# Designing a nanobody against nucleoid-associated protein FYJ80_11075

Our target is the nucleoid-associated protein FYJ80_11075 from Bullifex.

Target sequence: MQNPFGINFEQLQQKVKELESSMEKLSVVGSSGAGMVDITINGKNRVLNVSISDQAYSLGDKSTLEVLIAAAINDAMQKLETSKLSQAQDFGGLFGQNV

Starting nanobody, numbered sequentially along the chain: QVQLVESGGGLVQPGGSLRLSCAASGSDFSIALHGWYRQAPGKQRELVAHITSRDKTLYADSVKGRFTISRDNAKNTVYLQMNSLKPEDTAVYYCNEIARPRRGRGGTYGGVIDSWGQGTQVTVSS

Folding the sequences together gives this model.
């Protein structure tokens, strides 16, 4: 089968698998209250860990903990977006090679 | 845009008192979480005091009984009353707010965010 783009389809599939693996290995830690809640997510949008400090837990206030968790998630999502842009640049560089 | 402005720092003798203020804008203050943190040279930023929207408070052991956190919803301001100050309390003190920016007002934040002030220096020295 001819490849109209000059790219071997098996090599393309391998590069896509490498990108997906890189996204799975890419992780960030979102934090609220300087570590009162830490949440770890990866580039495949999986939550890897939730850490609630003894300080946050001892407050004993449900709505406070909910707000701390929301802020930590939002912080993690923003950090992940920045990290994904770096990966997209690397991926684009591989496809932009002409020589 | 959430803004936090600390004031009230300065130089004070051991045993003295200071009152820090943090004026907040750009968020819904009445349902926000607030805290005071401090950072001495060469150390990590540490929690000093925290206050919930229902006025529940938490203090670091090192300041318990000497410091009091409070807030005034009418002034959108958080306070830290510091009594019986010690040289060990010398640090830059930071105000923290965890809140939603004003919803539906064109803010770029979207959701609950963690915001910090610029800090105010407290120096306790003879």
């Amino acid at each position: 089968m001819q490849n109209p783009f000059g790219i071997n389809f098996e090599q393309l599939q391998q590069k896509v698998k490498e990108l997906e693996s890189s996204m799975e290995k890419l992780s960030v830690v979102g934090s609220s209250g300087a570590g009162m809640v830490d949440i770890t997510i990866n580039g495949k949008n999986r939550v890897l860990n939730v850490s609630i400090s003894d300080q946050a837990y001892s407050l004993g206030d449900k709505s406070t903990l909910e707000v701390l968790i929301a802020a930590a998630i939002n912080d993690a999502m923003q950090k992940l977006e920045t990290s994904k842009l770096s990966q997209a640049q690397d991926f684009g560089g591989l496809f932009g090679q002409n020589v | 845009q959430v803004q936090l402005v600390e004031s009230g720092g300065g130089l004070v003798q051991p045993g003295g008192s200071l009152r820090l203020s943090c004026a907040a804008s750009g968020s819904d203050f009445s349902i926000a979480l607030h805290g005071w943190y401090r950072q001495a040279p060469g150390k990590q930023r540490e929690l000093v005091a925290h206050i919930t929207s229902r006025d529940k408070t938490l203090y670091a052991d090192s300041v318990k009984g000497r410091f009091t956190i409070s807030r005034d919803n009418a002034k959108n301001t958080v306070y830290l009353q510091m009594n019986s100050l010690k040289p060990e309390d010398t640090a830059v003190y930071y105000c923290n707010e965890i809140a939603r920016p004003r919803r539906g007002r064109g803010g770029t934040y979207g959701g609950v965010i963690d915001s910090w002030g610029q800090g105010t220096q407290v120096t306790v020295s003879s």

Every structure and outcome we discuss is computed, and none has been measured in the laboratory.

## 1. Position 114

We begin in the nanobody's CDR3 loop, changing aspartate 114 to glutamate. Predicted binding is improved, and this candidate becomes the current lead.

Both side chains rest against target Ser32 and hydrogen-bond to the backbone of target Gly33. Elsewhere, binder Lys56 gains a salt bridge with target Asp61, while binder Tyr37 loses its hydrogen bond to Gly33 and some CDR2 contacts disappear. Glutamate is one carbon longer, so perhaps it holds the same site while letting the nanobody settle differently.

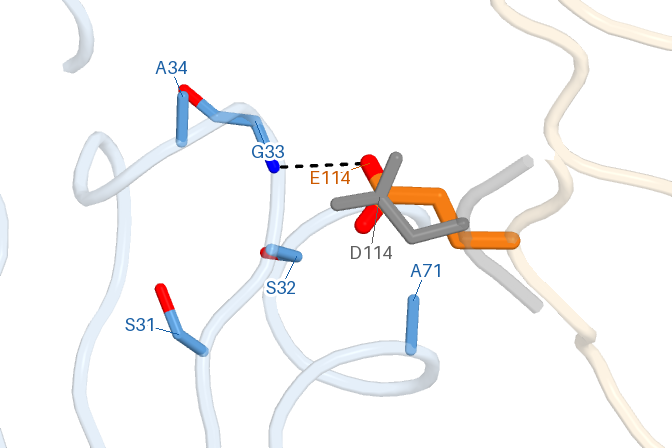
Aspartate 114 to glutamate near target Ser32 and Gly33, with the old side chain gray, the new one orange and target residues blue. Each close-up shows one of several predicted models, with close polar atoms joined by dashes; the text counts only contacts that most of the models share.

## 2. Position 114

Now we change glutamate 114 to tyrosine. Predicted binding is sharply reduced, and we keep glutamate.

The model cannot place this candidate reliably, so we have no new contacts to read. A bulky ring may fit poorly where glutamate reaches the backbone of target Gly33.

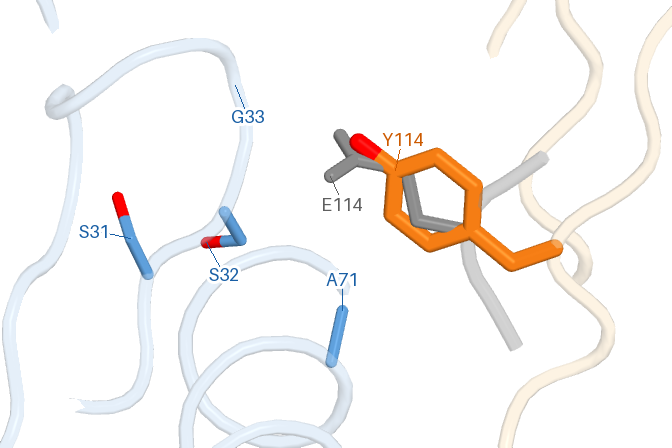
Glutamate 114 to tyrosine, with target Ser31, Ser32, Gly33 and Ala71.

## 3. Position 109

Also in CDR3, we change tyrosine 109 to serine. Predicted binding is essentially unchanged, and the current lead stays.

Neither residue makes lasting contact with the target, which probably explains why the ring is dispensable. Binder Trp116 picks up target Ala34, with no apparent benefit.

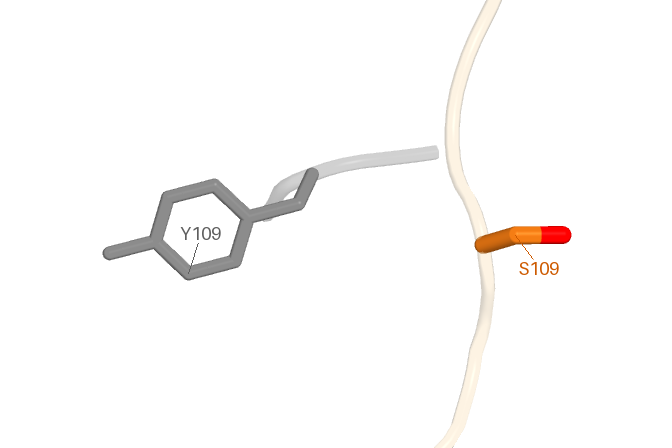
Tyrosine 109 to serine, with the old binder laid onto the new pose and no target residue close enough to draw.

## 4. Position 114

Next comes glutamate 114 to histidine. By the model, this candidate is much less likely to bind, so we set it aside.

Histidine still meets target Ser32 and also touches Ala71, but its hydrogen bond goes to the backbone of Ser31 instead of Gly33. Binder Tyr37 and Arg45 lose touch with target Gly33 and Ala34, respectively. The rigid ring seems to unsettle this loop's fit against the nanobody framework.

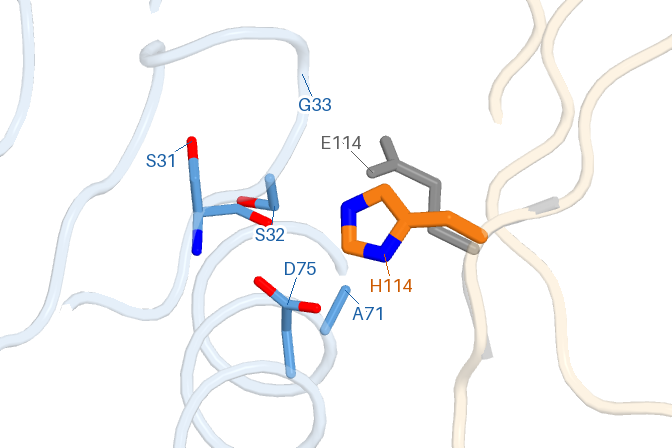
Glutamate 114 to histidine, with target Ser31, Ser32, Gly33 and Ala71.

## 5. Positions 112 and 114

Here we pair two CDR3 replacements, valine 112 to serine and glutamate 114 to asparagine. Predicted binding is greatly reduced, and neither is kept.

Valine lies against Ala70 and Ala71 on a target helix, and its backbone hydrogen-bonds to target Asn74. Serine maintains none of this. Asparagine only grazes the target's Ser31 to Gly33 stretch, and the salt bridge from binder Lys56 disappears. With both sites disturbed, this candidate cannot tell us how to divide the cost.

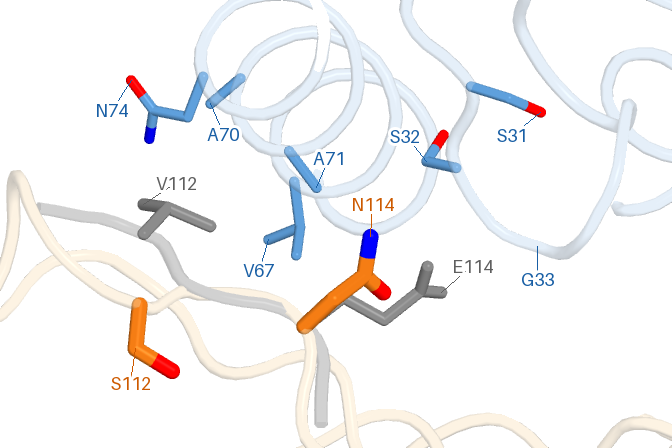
Valine 112 to serine and glutamate 114 to asparagine, with target Ser32, Gly33, Ala70, Ala71 and Asn74.

## 6. Positions 111 and 112

We change glycine 111 to asparagine and valine 112 to threonine. The model finds this candidate less likely to bind, and the current lead stands.

Position 111 only brushes target Asn74, before and after. Threonine keeps the backbone hydrogen bond to Asn74 but loses contact with target Ala70 and Ala71. It has roughly valine's shape, with a hydroxyl in place of a methyl, so polarity on this nonpolar patch is a plausible cause. We cannot exclude an effect from position 111.

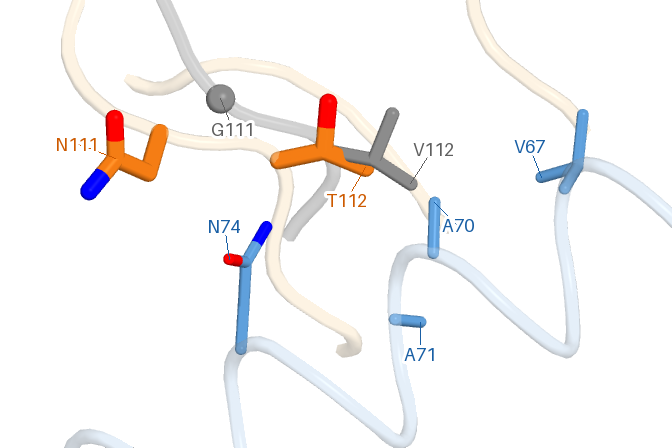
Glycine 111 to asparagine and valine 112 to threonine, with target Ala70, Ala71 and Asn74.

## 7. Position 112

What about valine 112 to tyrosine? Predicted binding holds about level, and valine stays.

Tyrosine trades target Ala71 for Val67 while keeping Ala70 and the backbone bond to Asn74. Binder Ile98 also gains target Leu68. There is evidently room for a ring here, and its nonpolar face may do the job of valine's methyl groups.

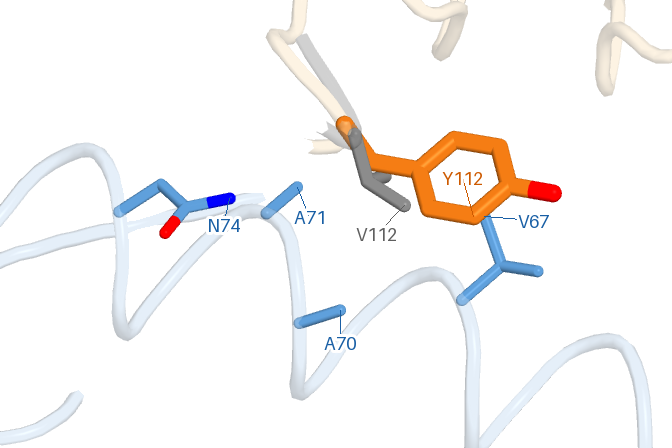
Valine 112 to tyrosine, with target Val67, Ala70, Ala71 and Asn74.

## 8. Position 111

This candidate changes glycine 111 to isoleucine. We see no real difference in predicted binding and keep glycine.

Like glycine, isoleucine makes only glancing contact with target Asn74. A hydrophobic side chain probably gains little when it has no surface to bury itself against.

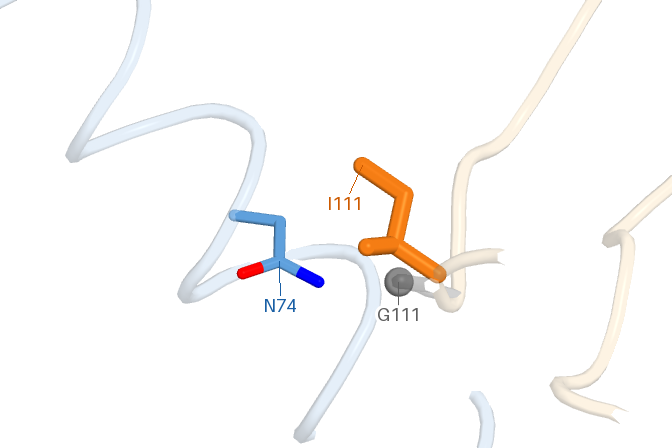
Glycine 111 to isoleucine, with target Asn74.

## 9. Position 112

Now take valine 112 to proline. Predicted binding is reduced, so the current lead remains.

Locally, proline resembles tyrosine, touching target Val67 and Ala70 and keeping the backbone bond to Asn74. Farther away, binder Arg45 and Leu47 lose target Ala34 and Met36, and the Lys56 salt bridge breaks. Proline restricts the backbone, which may alter how the whole nanobody sits. Being nonpolar is apparently not enough.

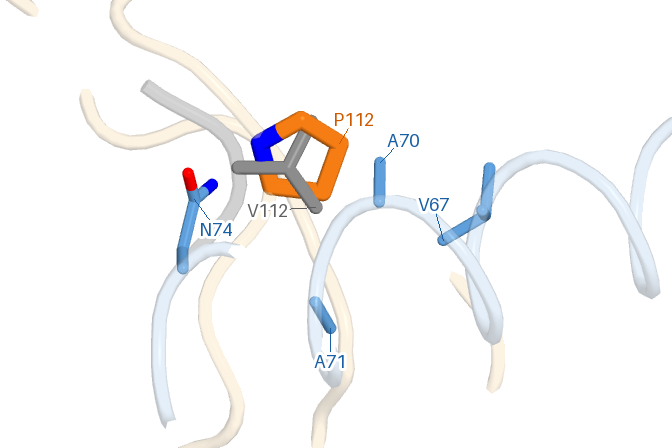
Valine 112 to proline, with target Val67, Ala70, Ala71 and Asn74.

## 10. Position 100

Earlier in CDR3, we change arginine 100 to phenylalanine. This candidate is less likely to bind, by the model, and arginine is retained.

Arginine scarcely reaches target Val67, whereas phenylalanine sits against it, so the contacts do not explain the loss. Arginine's charge may matter, since the target carries more acidic than basic residues, but that is conjecture.

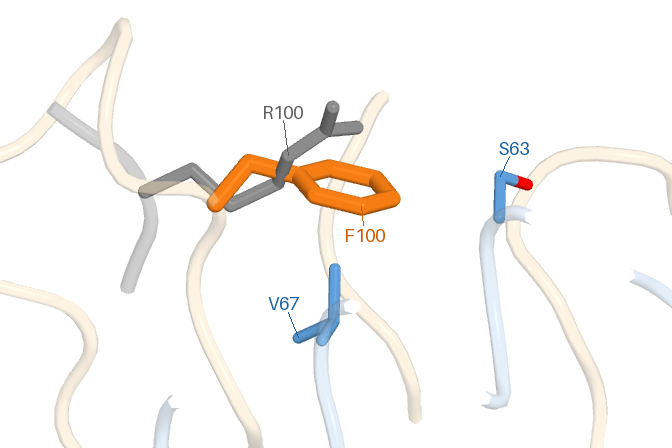
Arginine 100 to phenylalanine, with target Ser63 and Val67.

## 11. Position 33

Over in CDR1, we change leucine 33 to isoleucine. Predicted binding is about the same, and we stay with leucine.

Both residues lean on target Val67. They share the same size and hydrophobic character, and this contact seems indifferent to where the side chain branches.

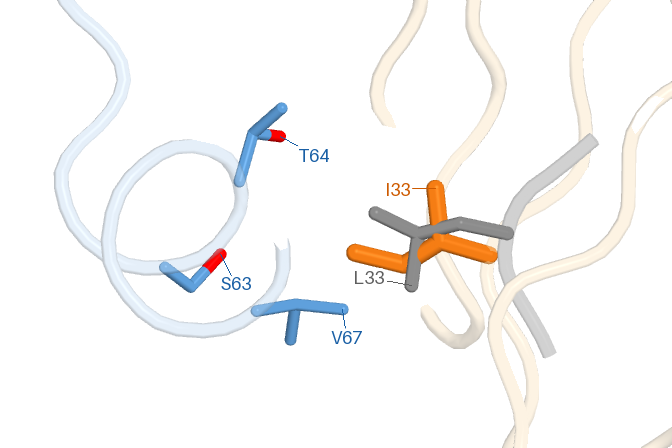
Leucine 33 to isoleucine, with target Ser63, Thr64 and Val67.

## 12. Position 114

We turn to glutamate 114 to glutamine. By the model, the candidate is about as likely to bind as the current lead, which we keep.

Glutamine preserves the contact with target Ser32 and the hydrogen bond to Gly33, and adds a bond to the Ser31 backbone. Binder Lys56 exchanges its salt bridge for a hydrogen bond to the backbone of target Leu59. Glutamine has glutamate's length without its charge, which suggests that reach and a polar tip matter more here than charge does.

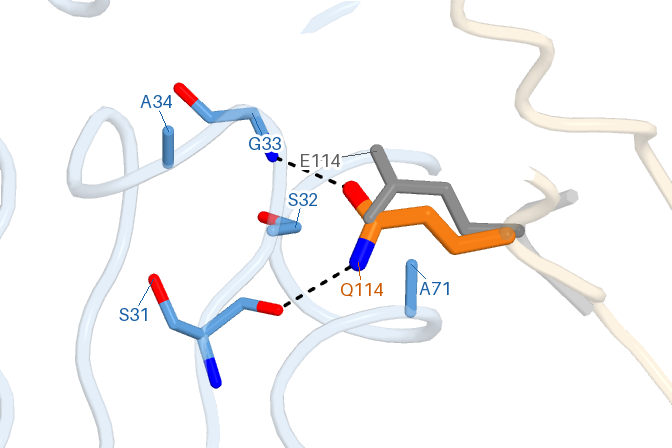
Glutamate 114 to glutamine, with target Ser31, Ser32 and Gly33.

## 13. Position 99

In CDR3, we change alanine 99 to glycine. The model favors this candidate as more likely to bind, and it becomes the current lead.

Neither residue stays in touch with the target, so contacts offer no explanation. Glycine allows backbone angles that alanine disfavors, and it might help the loop position its neighbor, binder Ile98, against the target helix.

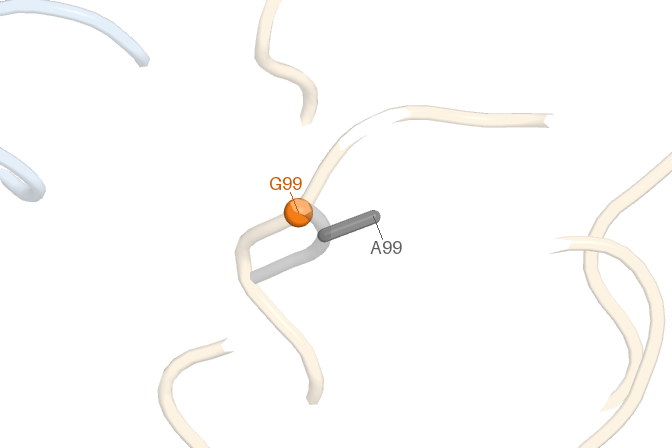
Alanine 99 to glycine, with no target residue close enough to draw.

## 14. Positions 112 and 114

We combine valine 112 to asparagine with glutamate 114 to glutamine. Predicted binding falls steeply, and both replacements are dropped.

Asparagine touches target Ala70 but loses Ala71 and the backbone bond to Asn74. Glutamine makes the same contacts as in candidate 12, where it was harmless on its own. That points to asparagine, a polar amide on a nonpolar patch, although the earlier comparison was made before Gly99 arrived.

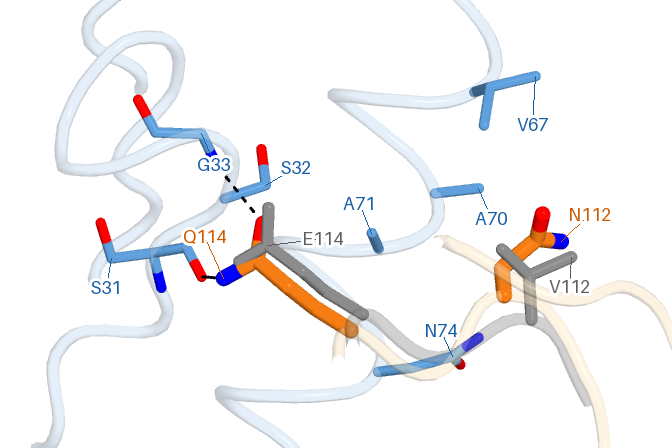
Valine 112 to asparagine and glutamate 114 to glutamine, with target Ser31, Gly33, Ala70, Ala71 and Asn74.

## 15. Positions 33 and 108

Here we change leucine 33 to phenylalanine in CDR1 and threonine 108 to serine in CDR3. Predicted binding is improved, and we carry both forward in the current lead.

In the preceding lead, leucine touches target Thr64 and Val67. Phenylalanine lies against Ser63 and Val67, while binder His50 now meets Thr64 and hydrogen-bonds to it. Binder Ile98 gives up target Ala71. Position 108 has no lasting target contact either way, so the ring is the more tempting explanation, but neither replacement is tested alone.

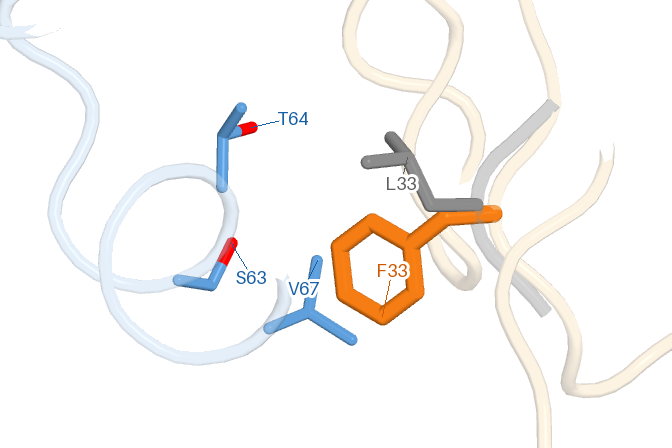
Leucine 33 to phenylalanine, with target Ser63, Thr64 and Val67.

## 16. Positions 33 and 114

Next we change phenylalanine 33 to leucine and glutamate 114 to aspartate, restoring both starting residues. This candidate is far less likely to bind, by the model, so the current lead holds.

Leucine returns to target Thr64 and Val67, letting go of Ser63. Aspartate keeps glutamate's local contacts, but the salt bridge between binder Lys56 and target Asp61 vanishes, mirroring candidate 1. We cannot say how much each reversal contributes.

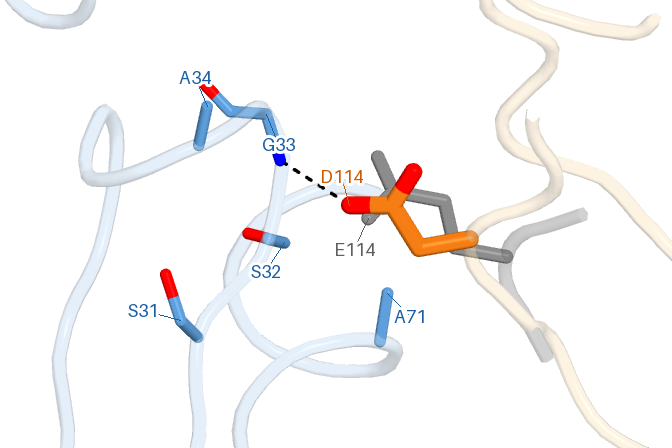
Glutamate 114 to aspartate, with target Ser31, Ser32, Gly33 and Ala34.

## 17. Positions 58 and 111

We change leucine 58 to methionine in CDR2, together with glycine 111 to aspartate. Predicted binding is practically unchanged, and neither is adopted.

Methionine keeps leucine's contacts with target Leu59 and Asp61 but loses Thr64. Aspartate, like glycine, only skims target Asn74. Unless their effects cancel, position 58 accepts another flexible hydrophobic residue and position 111 tolerates a charge.

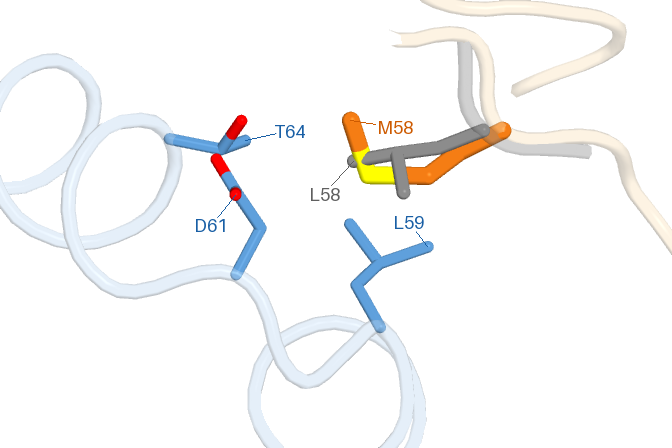
Leucine 58 to methionine, with target Leu59, Asp61 and Thr64.

## 18. Position 114

Now we make glutamate 114 to asparagine on its own. Predicted binding is strongly reduced, and glutamate stays.

Asparagine hardly engages the target's Ser31 to Gly33 stretch and loses the hydrogen bond there. Binder His50 also loses its hold on target Thr64. Recall that glutamine, one carbon longer, is tolerated. Among both the amides and the acids, the longer side chain does better, which supports the idea that reach matters.

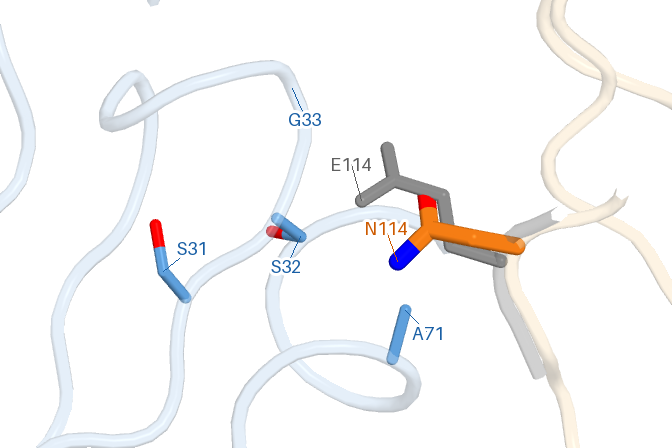
Glutamate 114 to asparagine, with target Ser31, Ser32 and Gly33.

## 19. Position 114

We change glutamate 114 to leucine. The model makes this candidate much less likely to bind, and we retain the current lead.

Leucine's side chain cannot hydrogen-bond, and it keeps no stable contact with the target. The nanobody moves, with binder Phe33 leaving target Ser63 and Val67 for Leu68. This suggests that a polar grip at position 114 helps set the position of the entire binder.

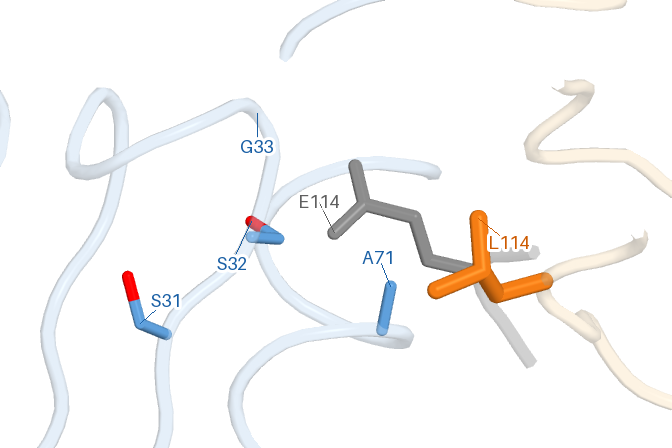
Glutamate 114 to leucine, with target Ser31, Ser32, Gly33 and Ala71.

## What this target wants from a binder

The best design overall is candidate 15, which carries leucine 33 to phenylalanine, alanine 99 to glycine, threonine 108 to serine and aspartate 114 to glutamate. Its predicted binding is greatly improved over the start, and the model is confident in its interface.

Final sequence: QVQLVESGGGLVQPGGSLRLSCAASGSDFSIAFHGWYRQAPGKQRELVAHITSRDKTLYADSVKGRFTISRDNAKNTVYLQMNSLKPEDTAVYYCNEIGRPRRGRGGSYGGVIESWGQGTQVTVSS

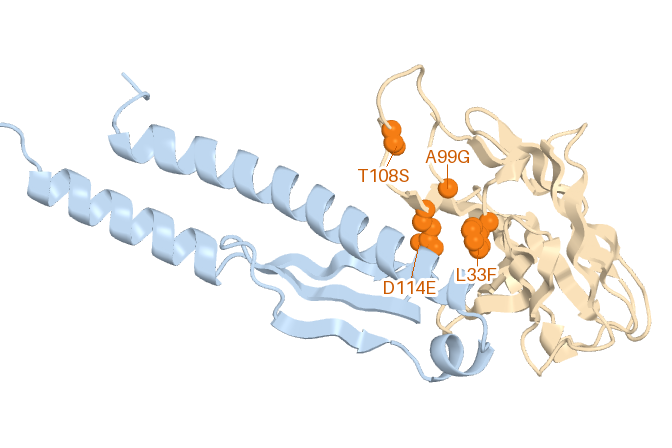
The final complex, with the target pale blue, the binder pale orange and the side chains that differ from the start as orange spheres.

Along the target's helix, the predictions favor nonpolar surface. Binder Phe33 covers target Ser63 and Val67, Ile98 meets Val67 and Leu68, and Val112 lies over Ala70 and Ala71 while its backbone bonds to Asn74. Tyrosine serves equally well at 112.

At the target's Ser32 and Gly33, they favor a long, slender side chain with a polar tip, meaning glutamate or glutamine at binder position 114.

Around these sites, binder Tyr37, Arg45 and Leu47 cover target Gly33, Ala34 and Met36. In CDR2, His50 bonds to target Thr64, Lys56 pairs with Asp61, and Leu58 rests on Leu59. Of these supporting positions, only 58 is varied. Within CDR3, the predictions favor glycine at 99 and arginine over phenylalanine at 100, while 109 and 111 appear permissive.

What should we avoid? At 114, the predictions disfavor shorter side chains, rings and leucine. At 112, they disfavor proline and probably small polar residues, though we see those only in paired replacements.